# A nanobody against a START-like domain protein

The starting design is a 115-residue nanobody directed at a START-like domain-containing protein from Bacteroidota. Its CDR2 lies against a target helix, while CDR3 reaches into a neighbouring group of aromatic residues.

Target: MSKQLYTLEYPVRCSPTILFEFLATSNGLGEWFAENVDERNGRFYFGWNGSHEEAEVVDQEEERFIRFHWAGAPKNEYFEFRIDKSEITNQTILVITDFAEKRDIKDQSQLWDYQVKELFHRLGN

Starting design: QLQLVESGGGLVQAGGSMRLSCAASRNVDFGTMGWHRQAPGKQRELVAKIVLDTITYADSVKGRFTISRDNTKNTVYLQMNSLKVEDTAVYYCAAKLGPLRYRYWGQGTQVTVSS

Backbone model:
């Protein structure tokens, strides 16, 4: 079944510099995203319960975004963390882009909401 | 790696009840757990799931089946009441530990409802 792109937005009280460290480095991602994270030669290894999932960085811009592709996934699929700013409030916004089947997007949003709460807790929010 | 072990399947008469259990090898409190089933010659279908605190049922089982979770035992249950012959299938436990994680599957347990 074809997956479709969806995007979620999360306002956060954090500088883009600090936020990007948590989104784009092995140490930062290890604080909230996975139990442990290693990076070797542009490839990330995300560890859960003694198993690892591999993703490569397919594009990035310092303090702006990082885009990952899961090894073995269809070429057009990715997940992305992006840092935007509200023109109205000047607040930093975490933007997450992911792919899922339409019937799963509500479930995915709930899981992302929980995961992002862990991130924001680690950031002092 | 996460392991899921189903139990509680077997033979039951139509109109009867049965309770399935799925024990996870580690804590899954903050993920998705649920039950799917596959009858012979049919595609696997969702029966019931828990996503965090939200419960969803397939229309065909609403009012007859109840999913529940005991986090102290890392176990999810499926209470099946008013069973019908059409409920005959292999029932699979499934779990997902995060938005980007693979869904893990148990080996399945056979439920056979006789008329």
């Amino acid at each position: 079944m074809s997956k479709q792109l969806y995007t979620l937005e999360y306002p956060v009280r954090c500088s883009p510099t600090i936020l990007f460290e948590f989104l784009a480095t092995s140490n930062g991602l290890g604080e909230w995203f996975a139990e442990n994270v290693d990076e070797r030669n542009g490839r990330f290894y995300f560890g859960w319960n003694g198993s690892h999932e591999e993703a490569e960085v397919v594009d990035q811009e310092e303090e702006r975004f990082i885009r990952f592709h899961w090894a073995g996934a269809p070429k057009n699929e990715y997940f992305e963390f992006r840092i935007d700013k509200s023109e109205i409030t000047n607040q930093t916004i975490l933007v997450i882009t992911d792919f899922a089947e339409k019937r799963d997007i509500k479930d995915q949003s709930q899981l992302w909401d929980y995961q992002v709460k862990e991130l924001f807790h680690r950031l002092g929010n | 790696q996460l392991q899921l072990v189903e139990s509680g399947g077997g033979l039951v008469q139509a109109g009867g009840s049965m309770r399935l259990s799925c024990a996870a090898s580690r804590n899954v409190d903050f993920g998705t757990m649920g039950w799917h089933r596959q009858a012979p010659g049919k595609q696997r279908e969702l029966v019931a799931k828990i996503v965090l605190d939200t419960i969803t049922y397939a229309d065909s089982v609403k009012g007859r089946f109840t999913i529940s979770r005991d986090n102290t035992k890392n176990t999810v249950y499926l209470q099946m009441n008013s069973l019908k012959v059409e409920d005959t299938a292999v029932y699979y436990c499934a779990a997902k530990l995060g938005p980007l994680r693979y869904r893990y599957w148990g080996q399945g347990t056979q439920v056979t409802v006789s008329s």

All structures and binding outcomes here are computed predictions, not measurements. Numbering runs sequentially along each chain, without an antibody scheme.

On the helix, binder K49 forms a salt bridge with target D107, and binder V51 and L52 together cover target D107, Q110, L111 and Y114. In CDR3, K96 and P99 hydrogen-bond to target Q108, and L100 rests among target F33, W70, F79 and W112. Each variant is made from, and compared with, the working design, the best so far.

## The helix face

For the variant with K to Y at position 96, the interface is predicted to bind worse. The lysine hydrogen-bonds to target Q108 and lies against L111. With tyrosine the binder cannot be placed reliably, perhaps because a rigid ring cannot replace a flexible, charged chain.

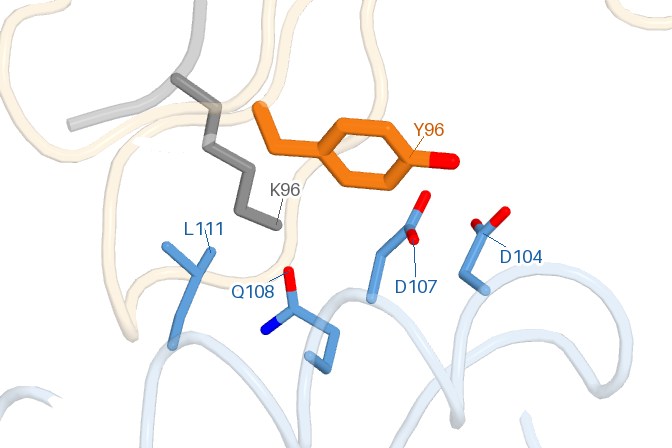
K to Y at position 96, with the old side chain gray, the new one orange, and target D104, D107, Q108 and L111 blue. Each close-up shows one of several predicted models, with close polar atoms joined by dashes; the text goes by what most predictions agree on, which may be fewer bonds.

With G to I at position 98, the modelled binder engages the target about as well as the working design. Glycine only grazes target L111, whereas isoleucine meets L111, Y114 and Q115. Binder V51 and P99 lose some helix contacts, however, which may cancel the gain.

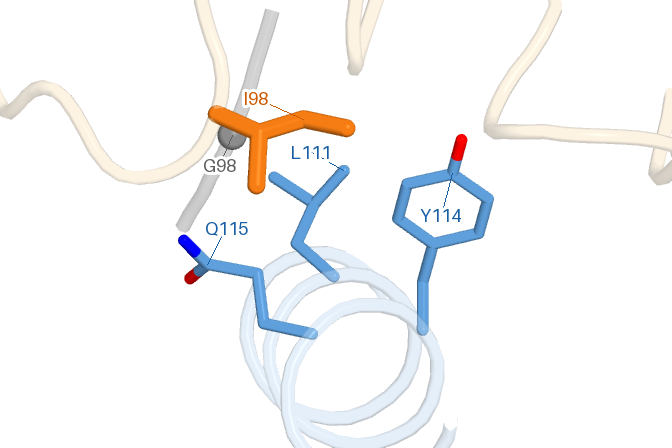
G to I at position 98, beside target L111, Y114 and Q115.

Bearing V to Y at position 51, the binder is predicted to bind less strongly. Valine fits against target D107, Q110 and L111. Tyrosine yields no dependable placement, suggesting that the ring is too large here.

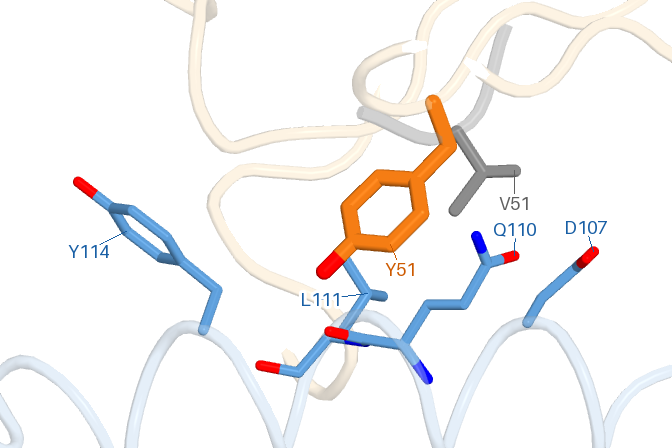
V to Y at position 51, overlaid on the earlier pose, with target D107, Q110, L111 and Y114.

When you change K to S at position 96, predicted affinity falls. The binding arrangement becomes uncertain, and serine is probably too short to reproduce the lysine's contacts with target Q108 and L111.

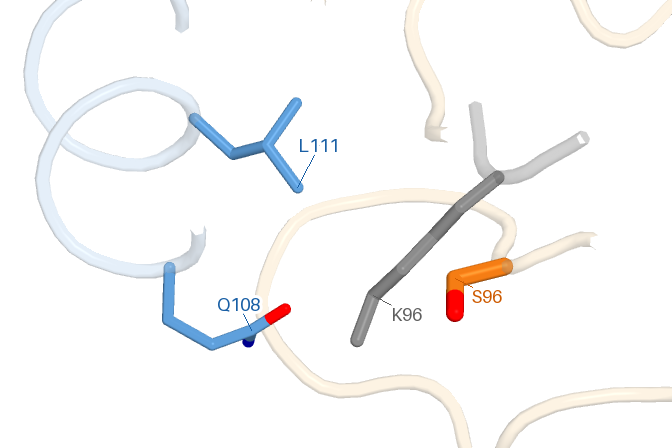
K to S at position 96, near target Q108 and L111.

V to H at position 51 is a loss for modelled binding. The valine's fit against the helix again gives way to an unresolved arrangement, consistent with a site that disfavors rings.

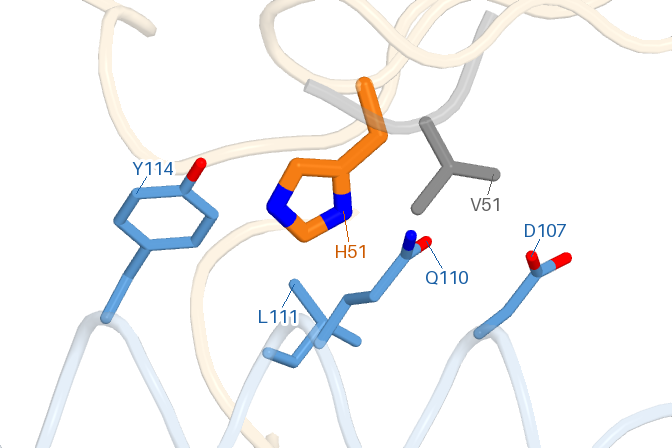
V to H at position 51, with target D107, Q110, L111 and Y114.

The form with L to S at position 52 and Y to N at position 104 is predicted to perform worse than the working design. Beforehand, the leucine covers target Q110 and Y114, while the tyrosine only brushes target S51. The variant has no trustworthy pose. Lost leucine packing is a plausible cause, but the effects cannot be separated.

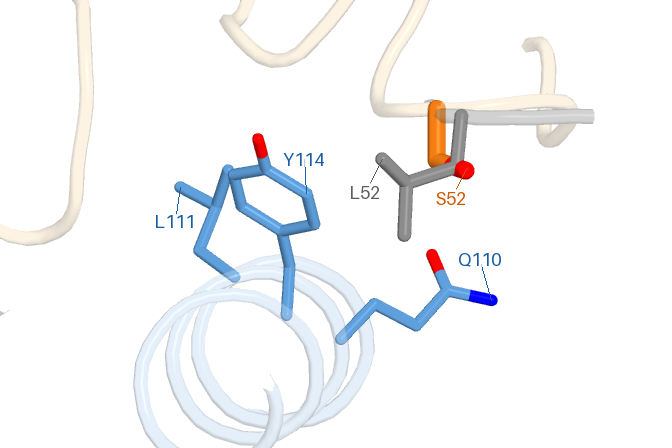
L to S at position 52, beside target Q110, L111 and Y114.

## The aromatic patch and adjacent strand

For the variant with P to L at position 99, predicted binding is far better. Proline touches target L111 and W112 and makes a backbone hydrogen bond to Q108. Leucine keeps the packing and extends it to target F33 and Q115, probably filling this largely nonpolar patch more fully. Binder L2 and N27 also gain backbone hydrogen bonds to target S51 and N49, respectively. This becomes the working design.

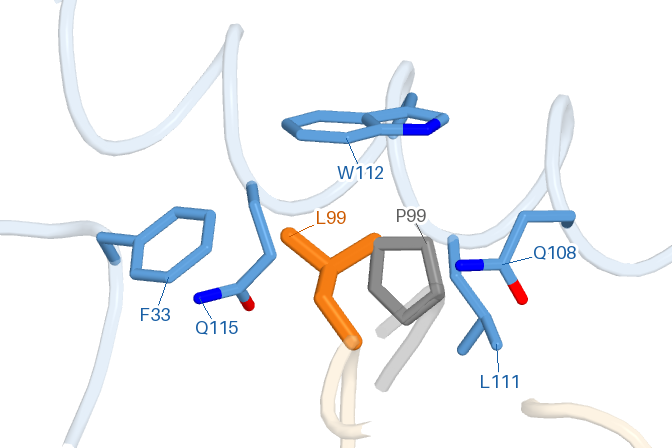
P to L at position 99, among target F33, Q108, L111, W112 and Q115.

With Y to D at position 102, the target is engaged less well in the prediction. The backbone hydrogen bonds from binder Y102 and R101 to target E53 disappear. Aspartate scarcely reaches target K3, so it apparently offers little in return.

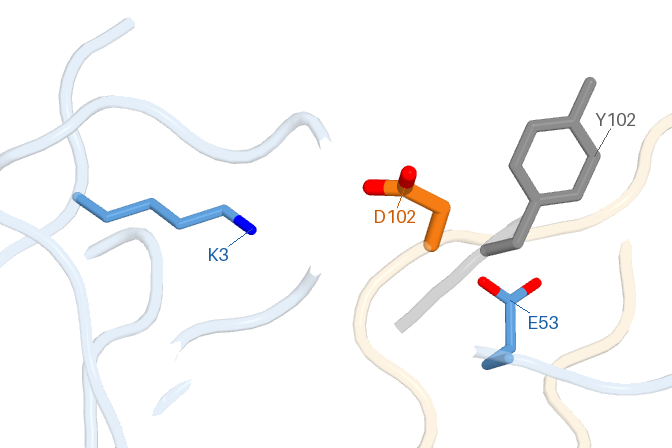
Y to D at position 102, near target K3 and E53.

Bearing R to P at position 101 and Y to E at position 102, the binder is expected to bind more strongly. Arginine holds a positive charge near target K3, whereas proline packs against that lysine and glutamate forms a salt bridge with it. The pose shifts, the old residues' backbone bonds to target E53 are lost, and binder R26 now pairs with that glutamate. Better charge matching may explain the gain, though this variant cannot apportion credit. Both substitutions join the working design.

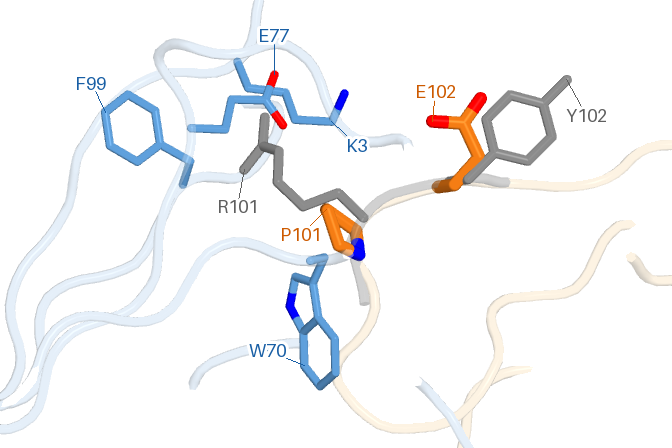
R to P at position 101 and Y to E at position 102, with the old binder overlaid on the new pose and target K3, W70, E77 and F99.

When you change R to F at position 26, computed affinity falls. Arginine hydrogen-bonds to target S51 and forms a salt bridge with E53. Phenylalanine can do neither and finds no stable contact, and nearby CDR1 contacts with target W48 and N49 are also lost.

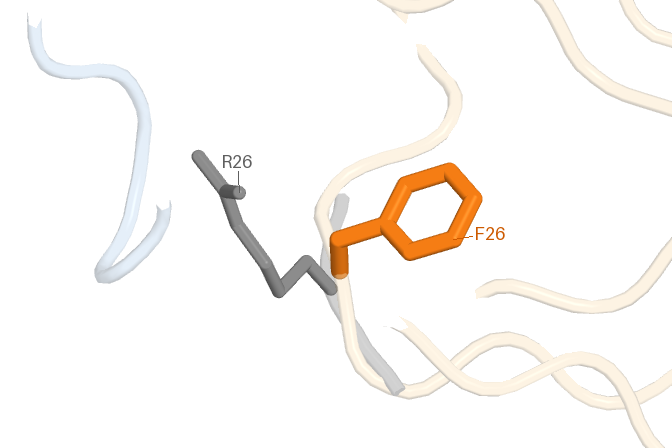
R to F at position 26, with the old binder overlaid on the new pose and no target residue near enough to draw.

L to E at position 99 counts as a loss for predicted binding. Glutamate hydrogen-bonds to target Q108 and W112, but gives up the leucine's packing against F33 and W48 and approaches the target's negative D98. Repulsion and the cost of burying a charge probably outweigh the polar bonds.

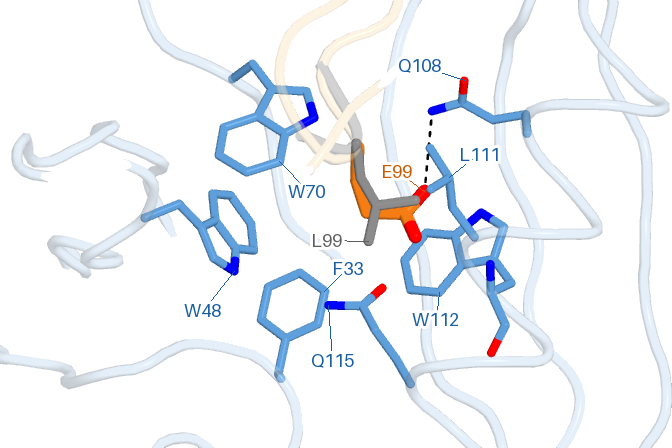
L to E at position 99, among target F33, W48, Q108, L111 and W112.

## Polar borders of the site

The form with V to L at position 28 and V to Y at position 51 is predicted to perform far worse than the working design. Either residue at 28 only skims target N49. At 51, tyrosine loses target D107 and Q110 and reaches Y114 and Q115 instead. The earlier result for tyrosine alone makes it the likelier cause, without excluding position 28.

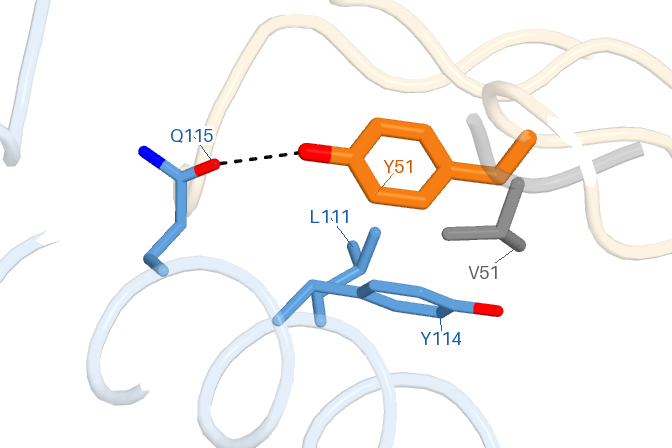
V to Y at position 51, with the old binder overlaid on the new pose and target L111, Y114 and Q115.

For the variant with K to D at position 96, the modelled interface binds far worse. In the working design, the lysine now forms a salt bridge with target D104. Aspartate, short and of the same charge as D104, makes no lasting contact. Together with the tyrosine and serine results, this suggests a need for reach and positive charge.

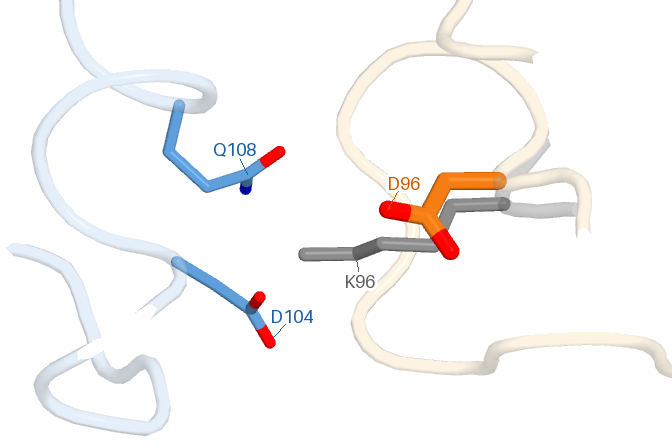
K to D at position 96, near target D104 and Q108.

With P to R at position 101, predicted engagement is far worse. Arginine regains a backbone bond to target E53 and contacts W70 and A71, but the proline's packing against K3 disappears, as do CDR1 backbone bonds to target N49. Because binder E102 is retained, this reversal isolates the value of proline in this setting.

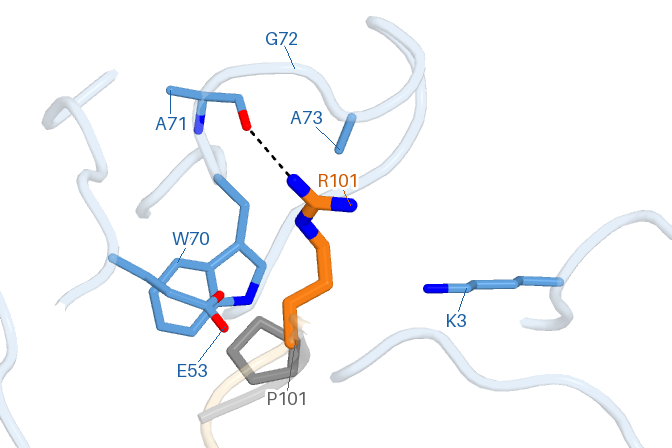
P to R at position 101, with the old binder overlaid on the new pose and target K3, E53, W70 and A71.

## Packing around the helix

Bearing L to F at position 99, the binder has about the same predicted strength. Phenylalanine preserves the leucine's contacts and adds target Q115, while binder V51 loses touch with target L111. The patch seems to accept either hydrophobic side chain, and leucine stays.

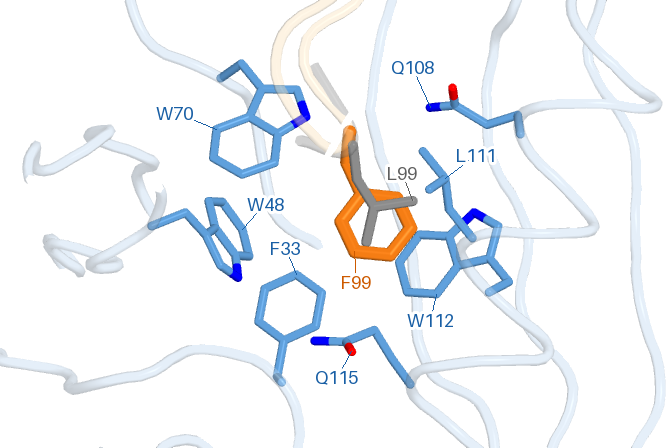
L to F at position 99, among target F33, W48, L111, W112 and Q115.

When you combine V to I at position 51 with K to P at position 96, predicted affinity falls sharply and the pose shifts. Isoleucine retains target D107 and L111 but loses Q110, and proline forfeits the salt bridge to target D104. Other substitutions at 96 point to the missing lysine, although isoleucine is never tested alone.

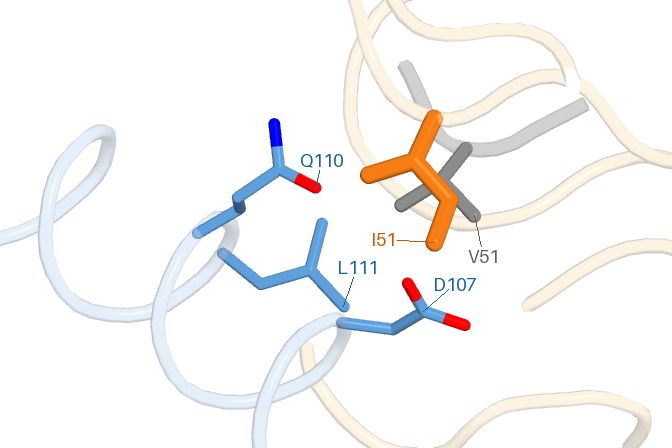
V to I at position 51, beside target D107, Q110 and L111.

L to I at position 99 is a loss for computed binding. Isoleucine still meets target F33, L111 and W112 but misses W48, and CDR1 loses backbone bonds to target N49. Branching closer to the backbone appears to suit this patch less well, despite similar hydrophobicity.

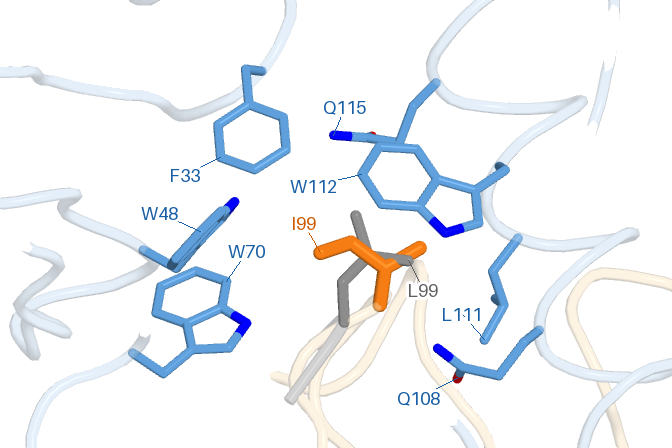
L to I at position 99, among target F33, W48, L111 and W112.

The form with L to Y at position 52 and L to H at position 97 is predicted to perform far worse than the working design. Tyrosine keeps target Y114 but loses L111, while histidine settles against target E53, which its predecessor hardly reaches. CDR1 also loses contacts with target W48 and N49. Neither substitution can be singled out.

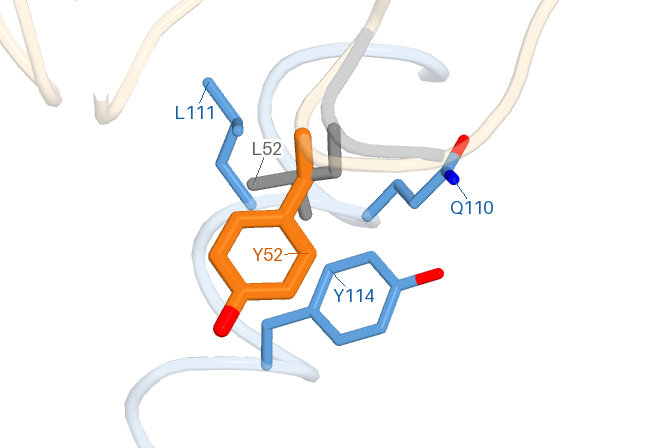
L to Y at position 52, beside target Q110, L111 and Y114.

## The whole interface

The best design carries P to L at position 99, R to P at position 101 and Y to E at position 102. It is predicted to bind far better than the start, with a confidently modelled interface.

Final design: QLQLVESGGGLVQAGGSMRLSCAASRNVDFGTMGWHRQAPGKQRELVAKIVLDTITYADSVKGRFTISRDNTKNTVYLQMNSLKVEDTAVYYCAAKLGLLPERYWGQGTQVTVSS

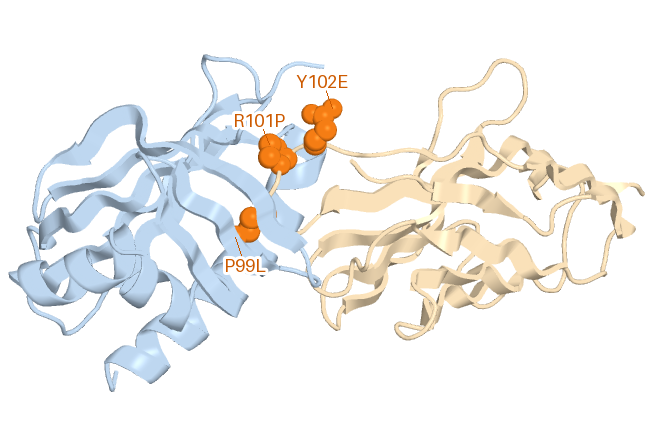
The final complex, with the target pale blue, the binder pale orange and the substituted side chains as orange spheres.

The predictions favor a hydrophobic centre bordered by matched charges. Binder position 99 does best with leucine or phenylalanine against target F33, W48, L111 and W112. Along the helix, they favor compact valine at binder position 51 and, on evidence from paired substitutions only, leucine at 52. At the borders, binder K96 pairs with target D104, binder R26 with target E53, and binder K49, never varied, with target D107. Binder P101 and E102 together accommodate target K3.

The predictions disfavor rings at 51, glutamate, isoleucine or proline at 99, arginine at 101, and replacement of the positive side chains at 26 and 96. They also favor preserving CDR1's hold on target W48 and N49, since several poorer variants gain a local contact while loosening that part of the interface.